The target is restriction endonuclease subunit S from Bacteroidota, or possibly one domain of it.

Target sequence: MDTKIKHIADLKIGYHTQPAEHGDVRYLLTKNFDEEGNLENDLNSFVSPEDTNMLHLLKDGDVLFAAKGNRNFAWTYVSSIGPAIASSIFIILRPNKQKVLPEYISTIFNLPQLQEKFQVLGAGSSIPSIRKSELEAFKIPVPSIDIQKKIVKLKELHITNIHISKKVIEEKQNLYNSVINTLIFKNHG

Starting minibinder sequence: SFDIFSDLSLDEIEKRLEKIIDSLKKIKDFYKKNKPPKLELLYYLQAKNYEEMVEIIKEIKKEQ

Modelled complex:
């Protein structure tokens, strides 16, 4: 059964300010996310201490949705990364956790089928943009929490499989290097 | 980009994952015999990961 986003989450627009190079509160911009929608580890922008607005602090389980630009990625904030405020390019979804897992929302929104629908929804101006009211009316399937947990686990296993595949590539390169090193540098011994 | 998995039923996806698991186990056993142990471990972990995916798909099928 498809459900409107407004029925499973409260939505708000992110906070616009000038980013600073230093601070105690992260300021999340699209440039802080890679092409897969993951937060970059080595790039930090901050909210100036005098501009910090406590009403805009992200809460654990908030889902950031990139509403402006060429890609409509979604990302779930976890408080372990530290305090953060999202820029106004994001719509922030605060899920009703009795109905929907935050990670389920970000998993579904990042599916290619949904990405295509978001691109269509945002078309009609020179800068693609999805309005808060348009996202509120957007419908997604919301199965039981138990099914949502299983779907999120499948996504986690997929990410682990990709990571393992990257390690296999590294180990095959290491094996090749070791063979050549042995043939060139150790056969004379 | 062609996505052959987008048109498959859950039963067909499960069968394809099982074939992938079997292939990973054969590769793992090759590296067990021929070293290095890191590649054996990585393929073992990947096979176990896919086995867990299959169990989750089976559980979802029971609820449908």
């Amino acid at each position: 059964m498809d459900t409107k986003i407004k029925h499973i989450a409260d939505l708000k627009i992110g906070y616009h300010t000038q980013p600073a190079e230093h601070g105690d509160v992260r300021y999340l911009l699209t440039k802080n996310f890679d092409e897969e929608g993951n937060l970059e580890n080595d790039l930090n922008s901050f909210v100036s201490p005098e501009d910090t607005n406590m009403l805009h602090l992200l809460k654990d389980g908030d889902v950031l949705f990139a509403a402006k630009g060429n890609r409509n990625f979604a990302w779930t904030y976890v408080s372990s990364i530290g305090p953060a405020i999202a820029s106004s390019i994001f719509i922030i979804l605060r899920p009703n956790k009795q109905k929907v897992l935050p990670e389920y929302i970000s998993t579904i929104f990042n599916l290619p089928q949904l990405q295509e629908k978001f691109q269509v929804l945002g078309a009609g101006s020179s800068i693609p943009s999805i309005r808060k009211s348009e996202l509120e009316a957007f419908k997604i399937p919301v199965p039981s929490i138990d099914i949502q947990k299983k779907i999120v686990k499948l996504k986690e296993l997929h990410i682990t499989n990709i990571h393992i595949s990257k390690k296999v590539i590294e180990e095959k390169q290491n094996l090749y290097n070791s063979v050549i090193n042995t043939l060139i540098f150790k056969n004379h011994g | 980009s062609f996505d052959i998995f987008s048109d498959l039923s859950l039963d067909e996806i499960e069968k394809r994952l099982e074939k992938i698991i079997d292939s990973l186990k054969k590769i793992k056993d090759f590296y067990k015999k021929n070293k290095p142990p890191k590649l054996e471990l990585l393929y073992y972990l990947q096979a176990k990961n896919y086995e867990e995916m299959v169990e989750i798909i089976k559980e979802i099928k029971k609820e449908q």

The structures and binding effects described here, however plausible, are computed predictions and have not been measured.

## Round 1

The complex formed by the target and the binder bearing F2Y, D3K, Q46L and E63M is predicted to be tighter than the starting one.

On the binder's third helix, Gln46 gives up hydrogen bonds to the target's Asn161 backbone and Ser165, and leucine settles against Asn161 and Ile164. Further along, Glu63 forms a salt bridge with the target's Lys150 but sits close to the like charge of Asp146. Methionine lies against both, and against Ile147, plausibly trading the bridge for relief from repulsion. In the binder's first helix, Tyr2 reaches the target's Gln113, while Lys3 finds no partner. The gain cannot be assigned to any one substitution, and all four enter the working design.

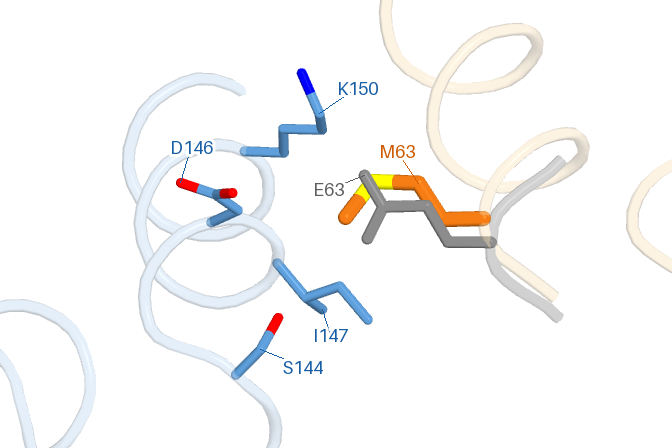
E63M beside the target's Asp146, Ile147 and Lys150, with the old side chain in gray, the new one in orange and target residues in blue. Each close-up shows one of several predicted models, with close polar atoms joined by dashes; the text goes by what most predictions agree on, which may be fewer bonds.

## Round 2

If E14Q and I60L were made, predicted binding would be essentially untouched.

Position 14, in the binder's second helix, has no lasting contact with the target as either residue. Ile60 rests on the target's Lys150, and leucine also reaches Ile147, while the binder's Glu52 loses a salt bridge to the target's Lys153. These shifts may offset each other or simply matter little. The working design stands.

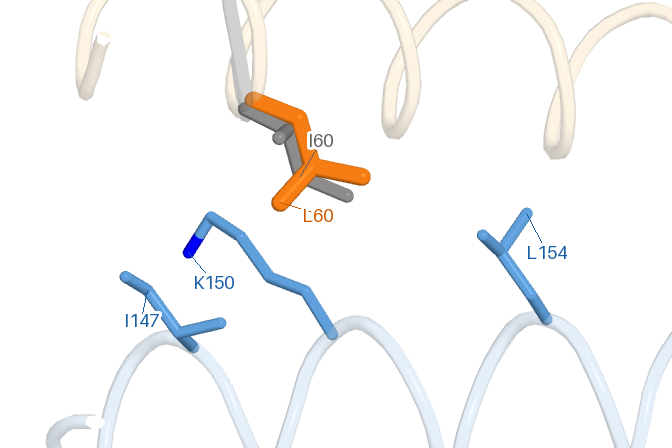
I60L with the target's Ile147, Lys150 and Leu154.

## Round 3

With the working design as the baseline, Y2L, K3E, L42K and M53Y lower the predicted affinity.

The variant cannot be placed reliably on the target, so only the old contacts offer clues. The binder's Leu42 lies on a largely nonpolar patch formed by the target's Ile164, Lys167 and Val168, and Met53 lies on Leu154 and Leu157. A charge at the first site and a rigid ring at the second may both fit poorly. The set is dropped.

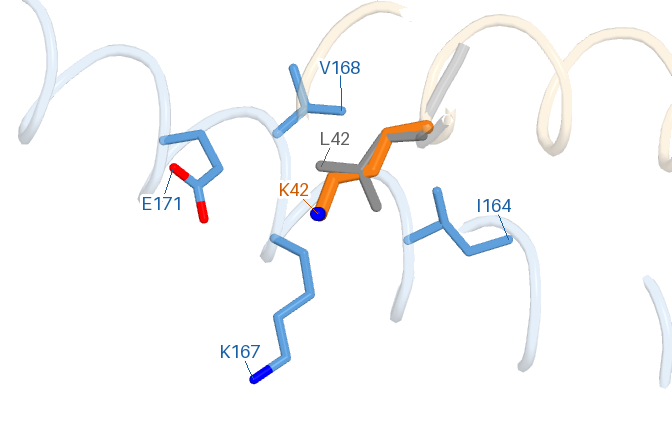
L42K among the target's Ile164, Lys167, Val168 and Glu171.

## Round 4

Relative to the working design, S1P, L46M and E59Y make the modelled interaction weaker.

No dependable binding geometry emerges. The binder's Ser1 has no contact to lose, but Glu59 forms a salt bridge with the target's Lys150 that tyrosine cannot reproduce. Methionine may also fit the target's Asn161 and Ile164 less snugly than Leu46 does. None is kept.

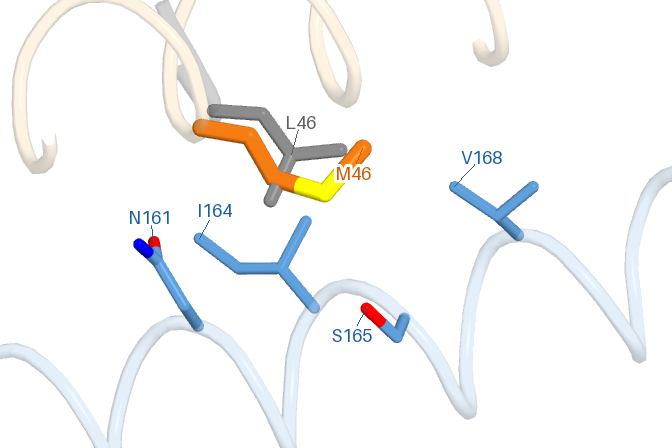
L46M near the target's Asn161, Ile164, Ser165 and Val168.

## Round 5

The interface after Y50F and E51Q is predicted to be about as stable as before.

The binder's Tyr50 both leans on the target's Asn161 and hydrogen-bonds to it. Phenylalanine keeps the ring contact alone, and the binder's Asn49 also loses its hydrogen bond to Asn161. Position 51 stays clear of the target. These polar links appear dispensable here, perhaps because water can replace them. The working design is unchanged.

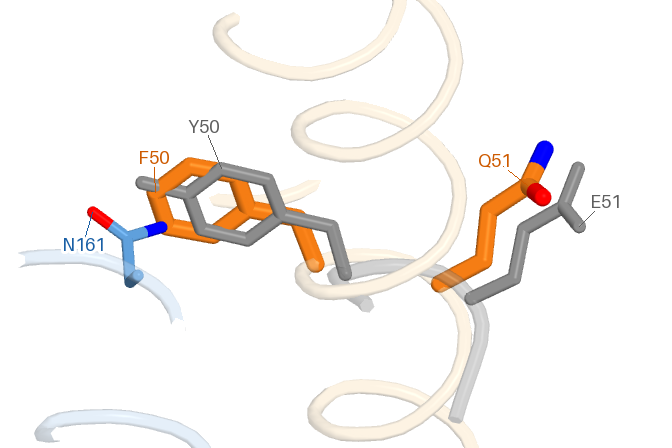
Y50F and E51Q, shown with the target's Asn161.

## Round 6

The binder bearing L42Q, Y43E and M63I is expected to form a looser complex than the working design.

Its position on the target is uncertain. The binder's Leu42 and Tyr43 together cover the target's Val168, and Tyr43 also hydrogen-bonds to Lys172. Glutamine and glutamate offer much less nonpolar surface, which may explain the loss, although the shorter reach of Ile63 could contribute. All three are set aside.

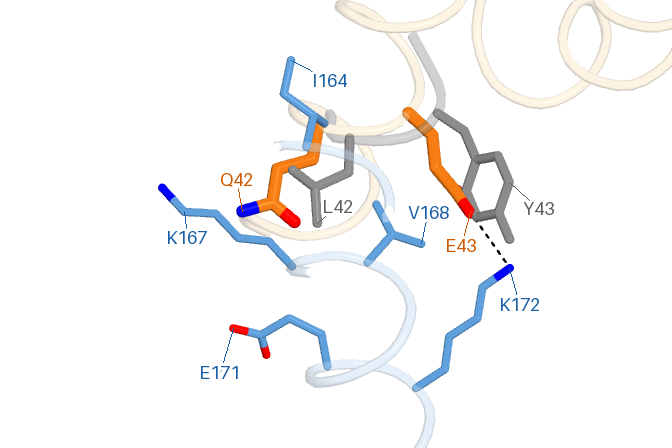
L42Q and Y43E facing the target's Ile164, Lys167, Val168, Glu171 and Lys172.

## Round 7

If K3R, L46F, N49T and E52F were made, predicted binding would be severely compromised.

The modelling yields no trustworthy complex. In the working design, the binder's Asn49 hydrogen-bonds to the target's Asn161 and to the backbone of Leu157, while Glu52 pairs with Lys153. Threonine may be too short for those bonds, Phe52 removes the charge, and Phe46 may crowd the site that leucine fills. The substitutions are discarded.

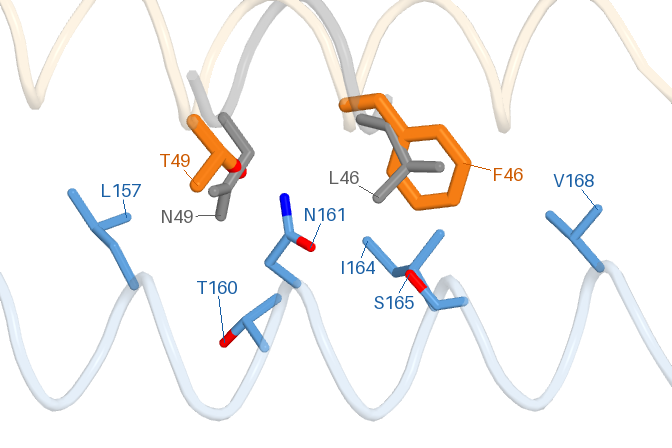
L46F and N49T along the target's Leu157, Asn161, Ile164 and Val168.

## Round 8

Against the working design, M53S, I56M and M63A lower the computed affinity.

The new contacts cannot be read with confidence. The binder's Met53, Ile56 and Met63 form a nonpolar ridge that follows the target from Leu157 past Leu154 to Ile147. Serine and alanine would cut away much of that ridge, and a flexible methionine at 56 presumably cannot compensate. The working design remains.

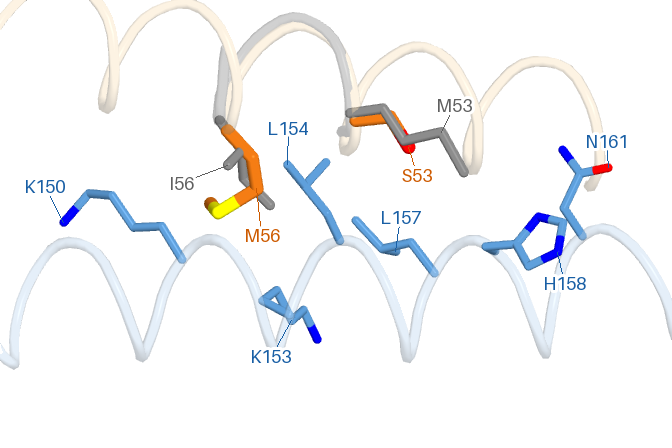
I56M and M53S opposite the target's Lys150, Lys153, Leu154, Leu157 and His158.

## Round 9

Relative to the working design, S6L, K28A and Y44R make the predicted interaction stronger.

These positions lie in the binder's first, second and third helices respectively, and none holds a steady contact with the target before or after. Elsewhere, the binder's Lys3 gains a salt bridge to the target's Glu116, and Leu45 meets Ile164, while the Asn49 hydrogen bond to Asn161 and the Glu52 bridge to Lys153 disappear. An indirect effect on how the helices sit is possible, but the contacts do not establish a cause. All three are carried forward.

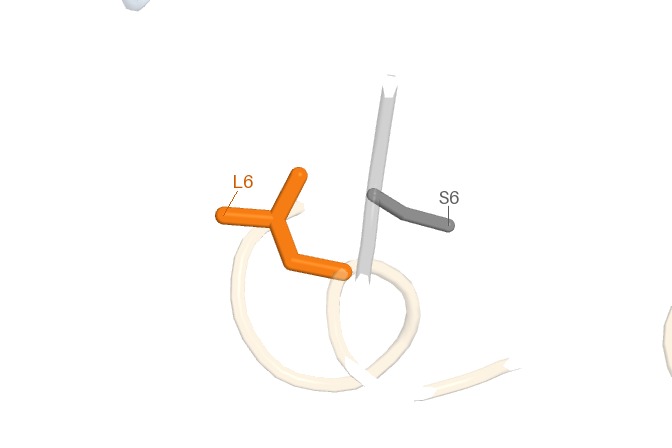
S6L, with no target residue near enough to be drawn.

## Round 10

The interface after Y2N, Y43V, M53S and E59Y is predicted to be far less stable.

No credible docked arrangement is found. By now the binder's Tyr2 rests on the target's Pro112 and hydrogen-bonds to Glu116. Shrinking it, along with Tyr43 and Met53, would strip contact surface from widely separated sites, while Tyr59 forfeits the bridge to the target's Lys150. The damage may be cumulative, and nothing is retained.

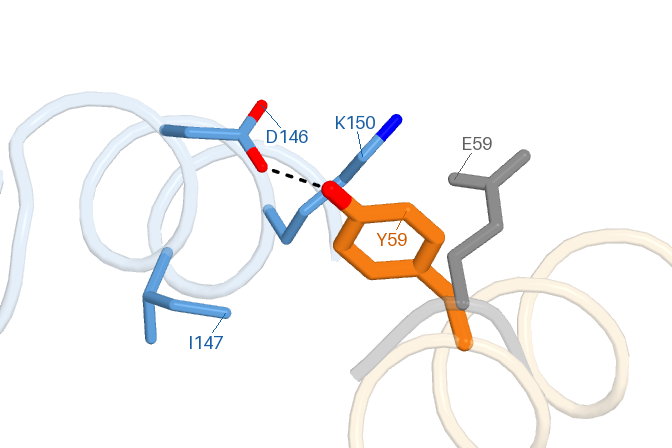
E59Y next to the target's Asp146, Ile147 and Lys150.

## Round 11

With K38A and L42N in the binder, the modelled complex is looser than with the working design.

Lys38, early in the binder's third helix, lies along the target's Glu171, which alanine only grazes. Asn42 still meets the target's Ile164 and Val168 and adds a hydrogen bond to Glu171, but leaves Lys167. The binder's Leu45 also slips off Ile164, and the hydrogen bonds near Asn161 rearrange. The new polar link apparently does not repay the lost packing, so the pair is dropped.

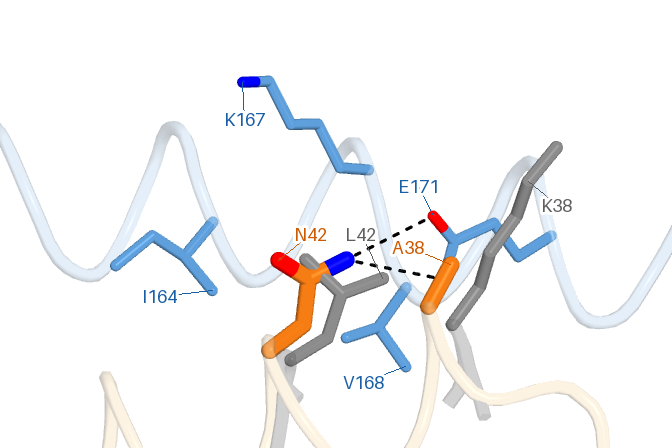
L42N and K38A with the target's Ile164, Lys167, Val168 and Glu171.

## Round 12

If L39Y and N49Q were made, binding would be expected to suffer greatly.

Where this variant would sit is unresolved. The binder's Leu39 fits against the target's Val168 and Glu171, and Asn49 reaches the backbone of Leu157. Both replacements are larger, so the ring may hold the helices apart or the longer amide may overshoot its partner. Neither is adopted.

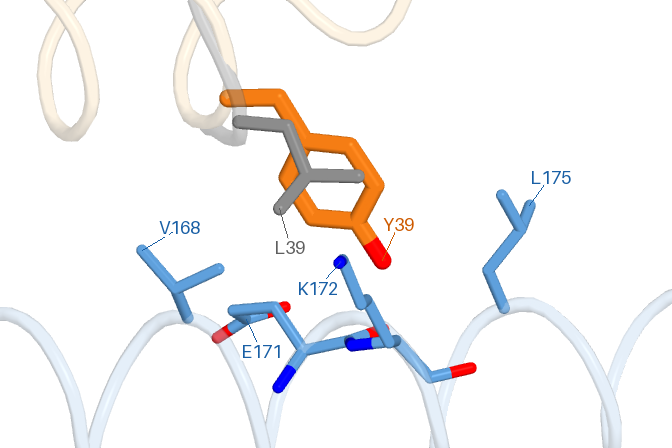
L39Y close to the target's Val168, Glu171, Lys172 and Leu175.

## Round 13

Measured against the working design's prediction, K3R and L46V lower the computed affinity.

Arginine preserves the charge of the binder's Lys3 but not its salt bridge to the target's Glu116, and neighboring Tyr2 leaves Pro112. Val46 still touches the target's Asn161 and Ile164, yet the binder's Leu45 loses Ile164, and Asn49 exchanges its backbone bond to Leu157 for a bond to Asn161. Valine is shorter than leucine and less suited to a helix, but either substitution could be responsible. The working design is retained.

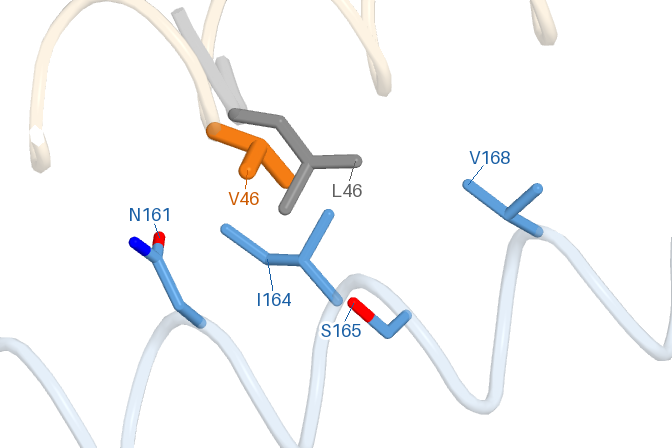
L46V amid the target's Asn161, Ile164, Ser165 and Val168.

## Round 14

Relative to the working design, L42I, E59K and I60K make the predicted interaction much weaker.

The complex is too poorly defined to show new contacts. The binder's Glu59 and Ile60 both adjoin the target's Lys150, so lysines there would replace attraction and nonpolar contact with likely repulsion. Isoleucine at 42 keeps the hydrophobicity but moves the branch point, a change whose own cost is unknown. The set is rejected.

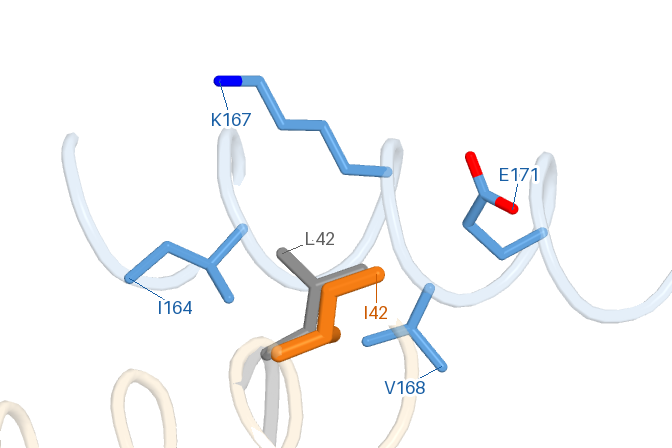
L42I, laid onto the earlier design's pose, with the target's Ile164, Lys167, Val168 and Glu171.

## Round 15

The interface after P36A and Y50F is predicted to be far more stable.

The binder's Pro36, in the loop before the third helix, touches the target's Leu175 in the starting design, but neither it nor alanine has a steady contact at this stage. Phe50 keeps the ring against the target's Asn161 without the hydroxyl bond, and the binder's Asn49 regains its hydrogen bond to that residue.

The contacts hardly explain so large a gain. Y50F made no evident difference alongside E51Q in round 5, which hints at a role for the loop, but the background has since changed and neither substitution is tested alone. Both join the working design.

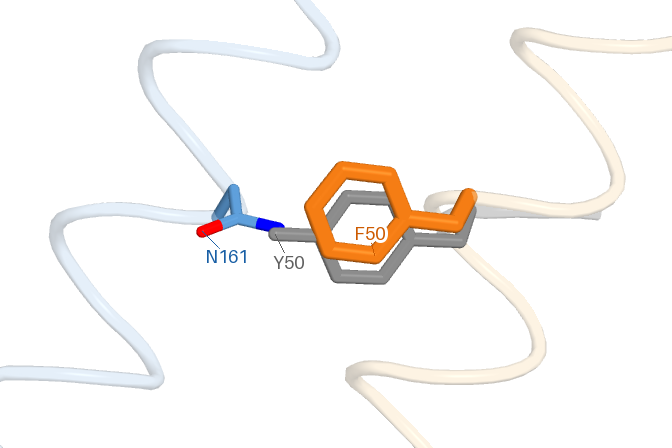
Y50F against the target's Asn161.

## Round 16

The complex with a binder bearing L42R, Y43F, M53K and M63Y is predicted to be much looser than with the working design.

Each site gives something up. The binder's Arg42 no longer reaches the target's Ile164, nor does Leu45. Phe43 stays on Val168 but cannot hydrogen-bond to Lys172. Lys53 loses His158 and brings a charge to the target's Leu154 and Leu157. Tyr63 gains a hydrogen bond to Asp146 but leaves Lys150. Charged groups on nonpolar patches are a plausible main cost, and none of the four is kept.

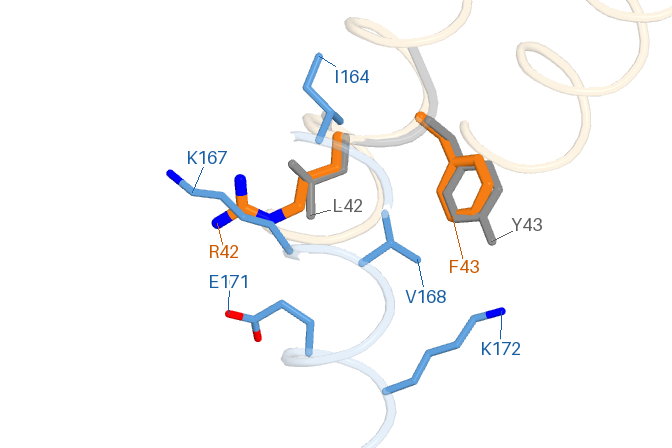
L42R and Y43F over the target's Ile164, Lys167, Val168, Glu171 and Lys172.

## Round 17

If L46T, F50L and M63A were made, modelled binding would be compromised.

All three side chains shrink, and their contacts become marginal: the binder's Thr46 with the target's Asn161 and Ile164, Leu50 with Asn161, and Ala63 with Ile147. The binder's Leu45, Asn49 and Met53 lose contacts too, suggesting that the helix sits less closely overall. The working design stays.

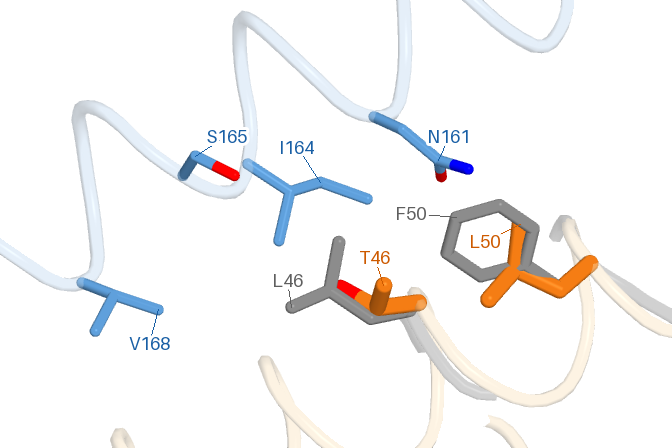
L46T and F50L beside the target's Asn161, Ile164, Ser165 and Val168.

## Round 18

With the working design as the baseline, L24N and I60L leave the predicted affinity about level.

Position 24, in the binder's second helix, does not engage the target. Leu60 again adds the target's Ile147 to the contact with Lys150, without evident benefit, so this position seems to accept either isomer. Neither substitution is carried forward.

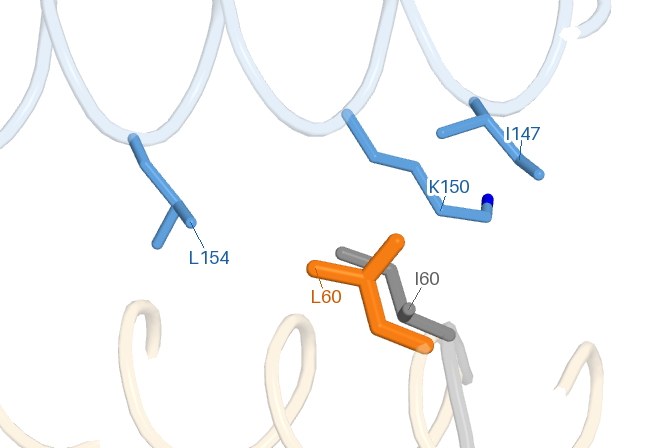
I60L alongside the target's Ile147, Lys150 and Leu154.

## The final design

The best design overall is the one from round 15, carrying F2Y, D3K, S6L, K28A, P36A, Y44R, Q46L, Y50F and E63M. Its interface is modelled with confidence, and it is predicted to bind far better than the starting design.

Final sequence: SYKIFLDLSLDEIEKRLEKIIDSLKKIADFYKKNKAPKLELLYRLLAKNFEEMVEIIKEIKKMQ

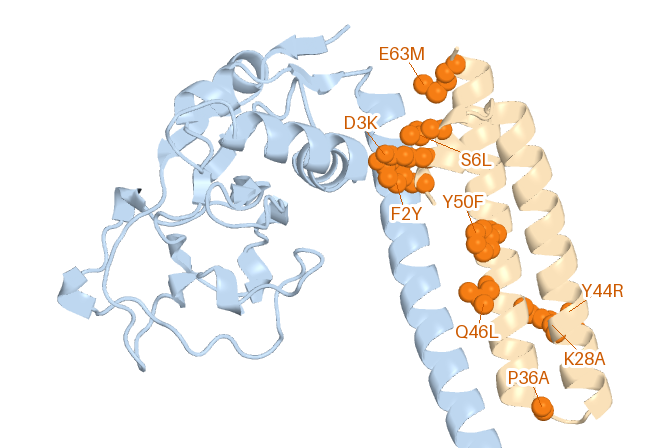
The whole final complex, with the target in pale blue, the binder in pale orange and side chains that differ from the start as orange spheres.

## What the target wants

The predictions favor a binder helix laid along the target's helical stretch from Asp146 to Lys172, with a largely nonpolar contact face. Because the substitutions come in groups, the preferences at individual positions are inferences.

Leucines at binder positions 39, 42, 45 and 46 cover the region around the target's Ile164 and Val168. Positions 42 and 46 look especially selective, since every variant that replaces either leucine fares worse. An aromatic ring at 50 suits the target's Asn161 and needs no hydroxyl. Met53 and Ile56 cover the patch around Leu154, isoleucine or leucine serves at 60, and a long, uncharged Met63 suits Asp146, Ile147 and Lys150.

The favored polar contacts join the binder's Asn49 to the target's Leu157 backbone and Asn161, Tyr43 to Lys172, and Glu59 to Lys150. Tyr2 adds a separate foothold at the target's Pro112 and Glu116. Changes away from the contact face may also help, for reasons the contacts leave open.

The predictions argue against charged or polar side chains at binder positions 42 and 53, positive charge beside the target's Lys150, shrinking the nonpolar side chains that span the interface, and bulky rings in place of Leu39 or Leu46.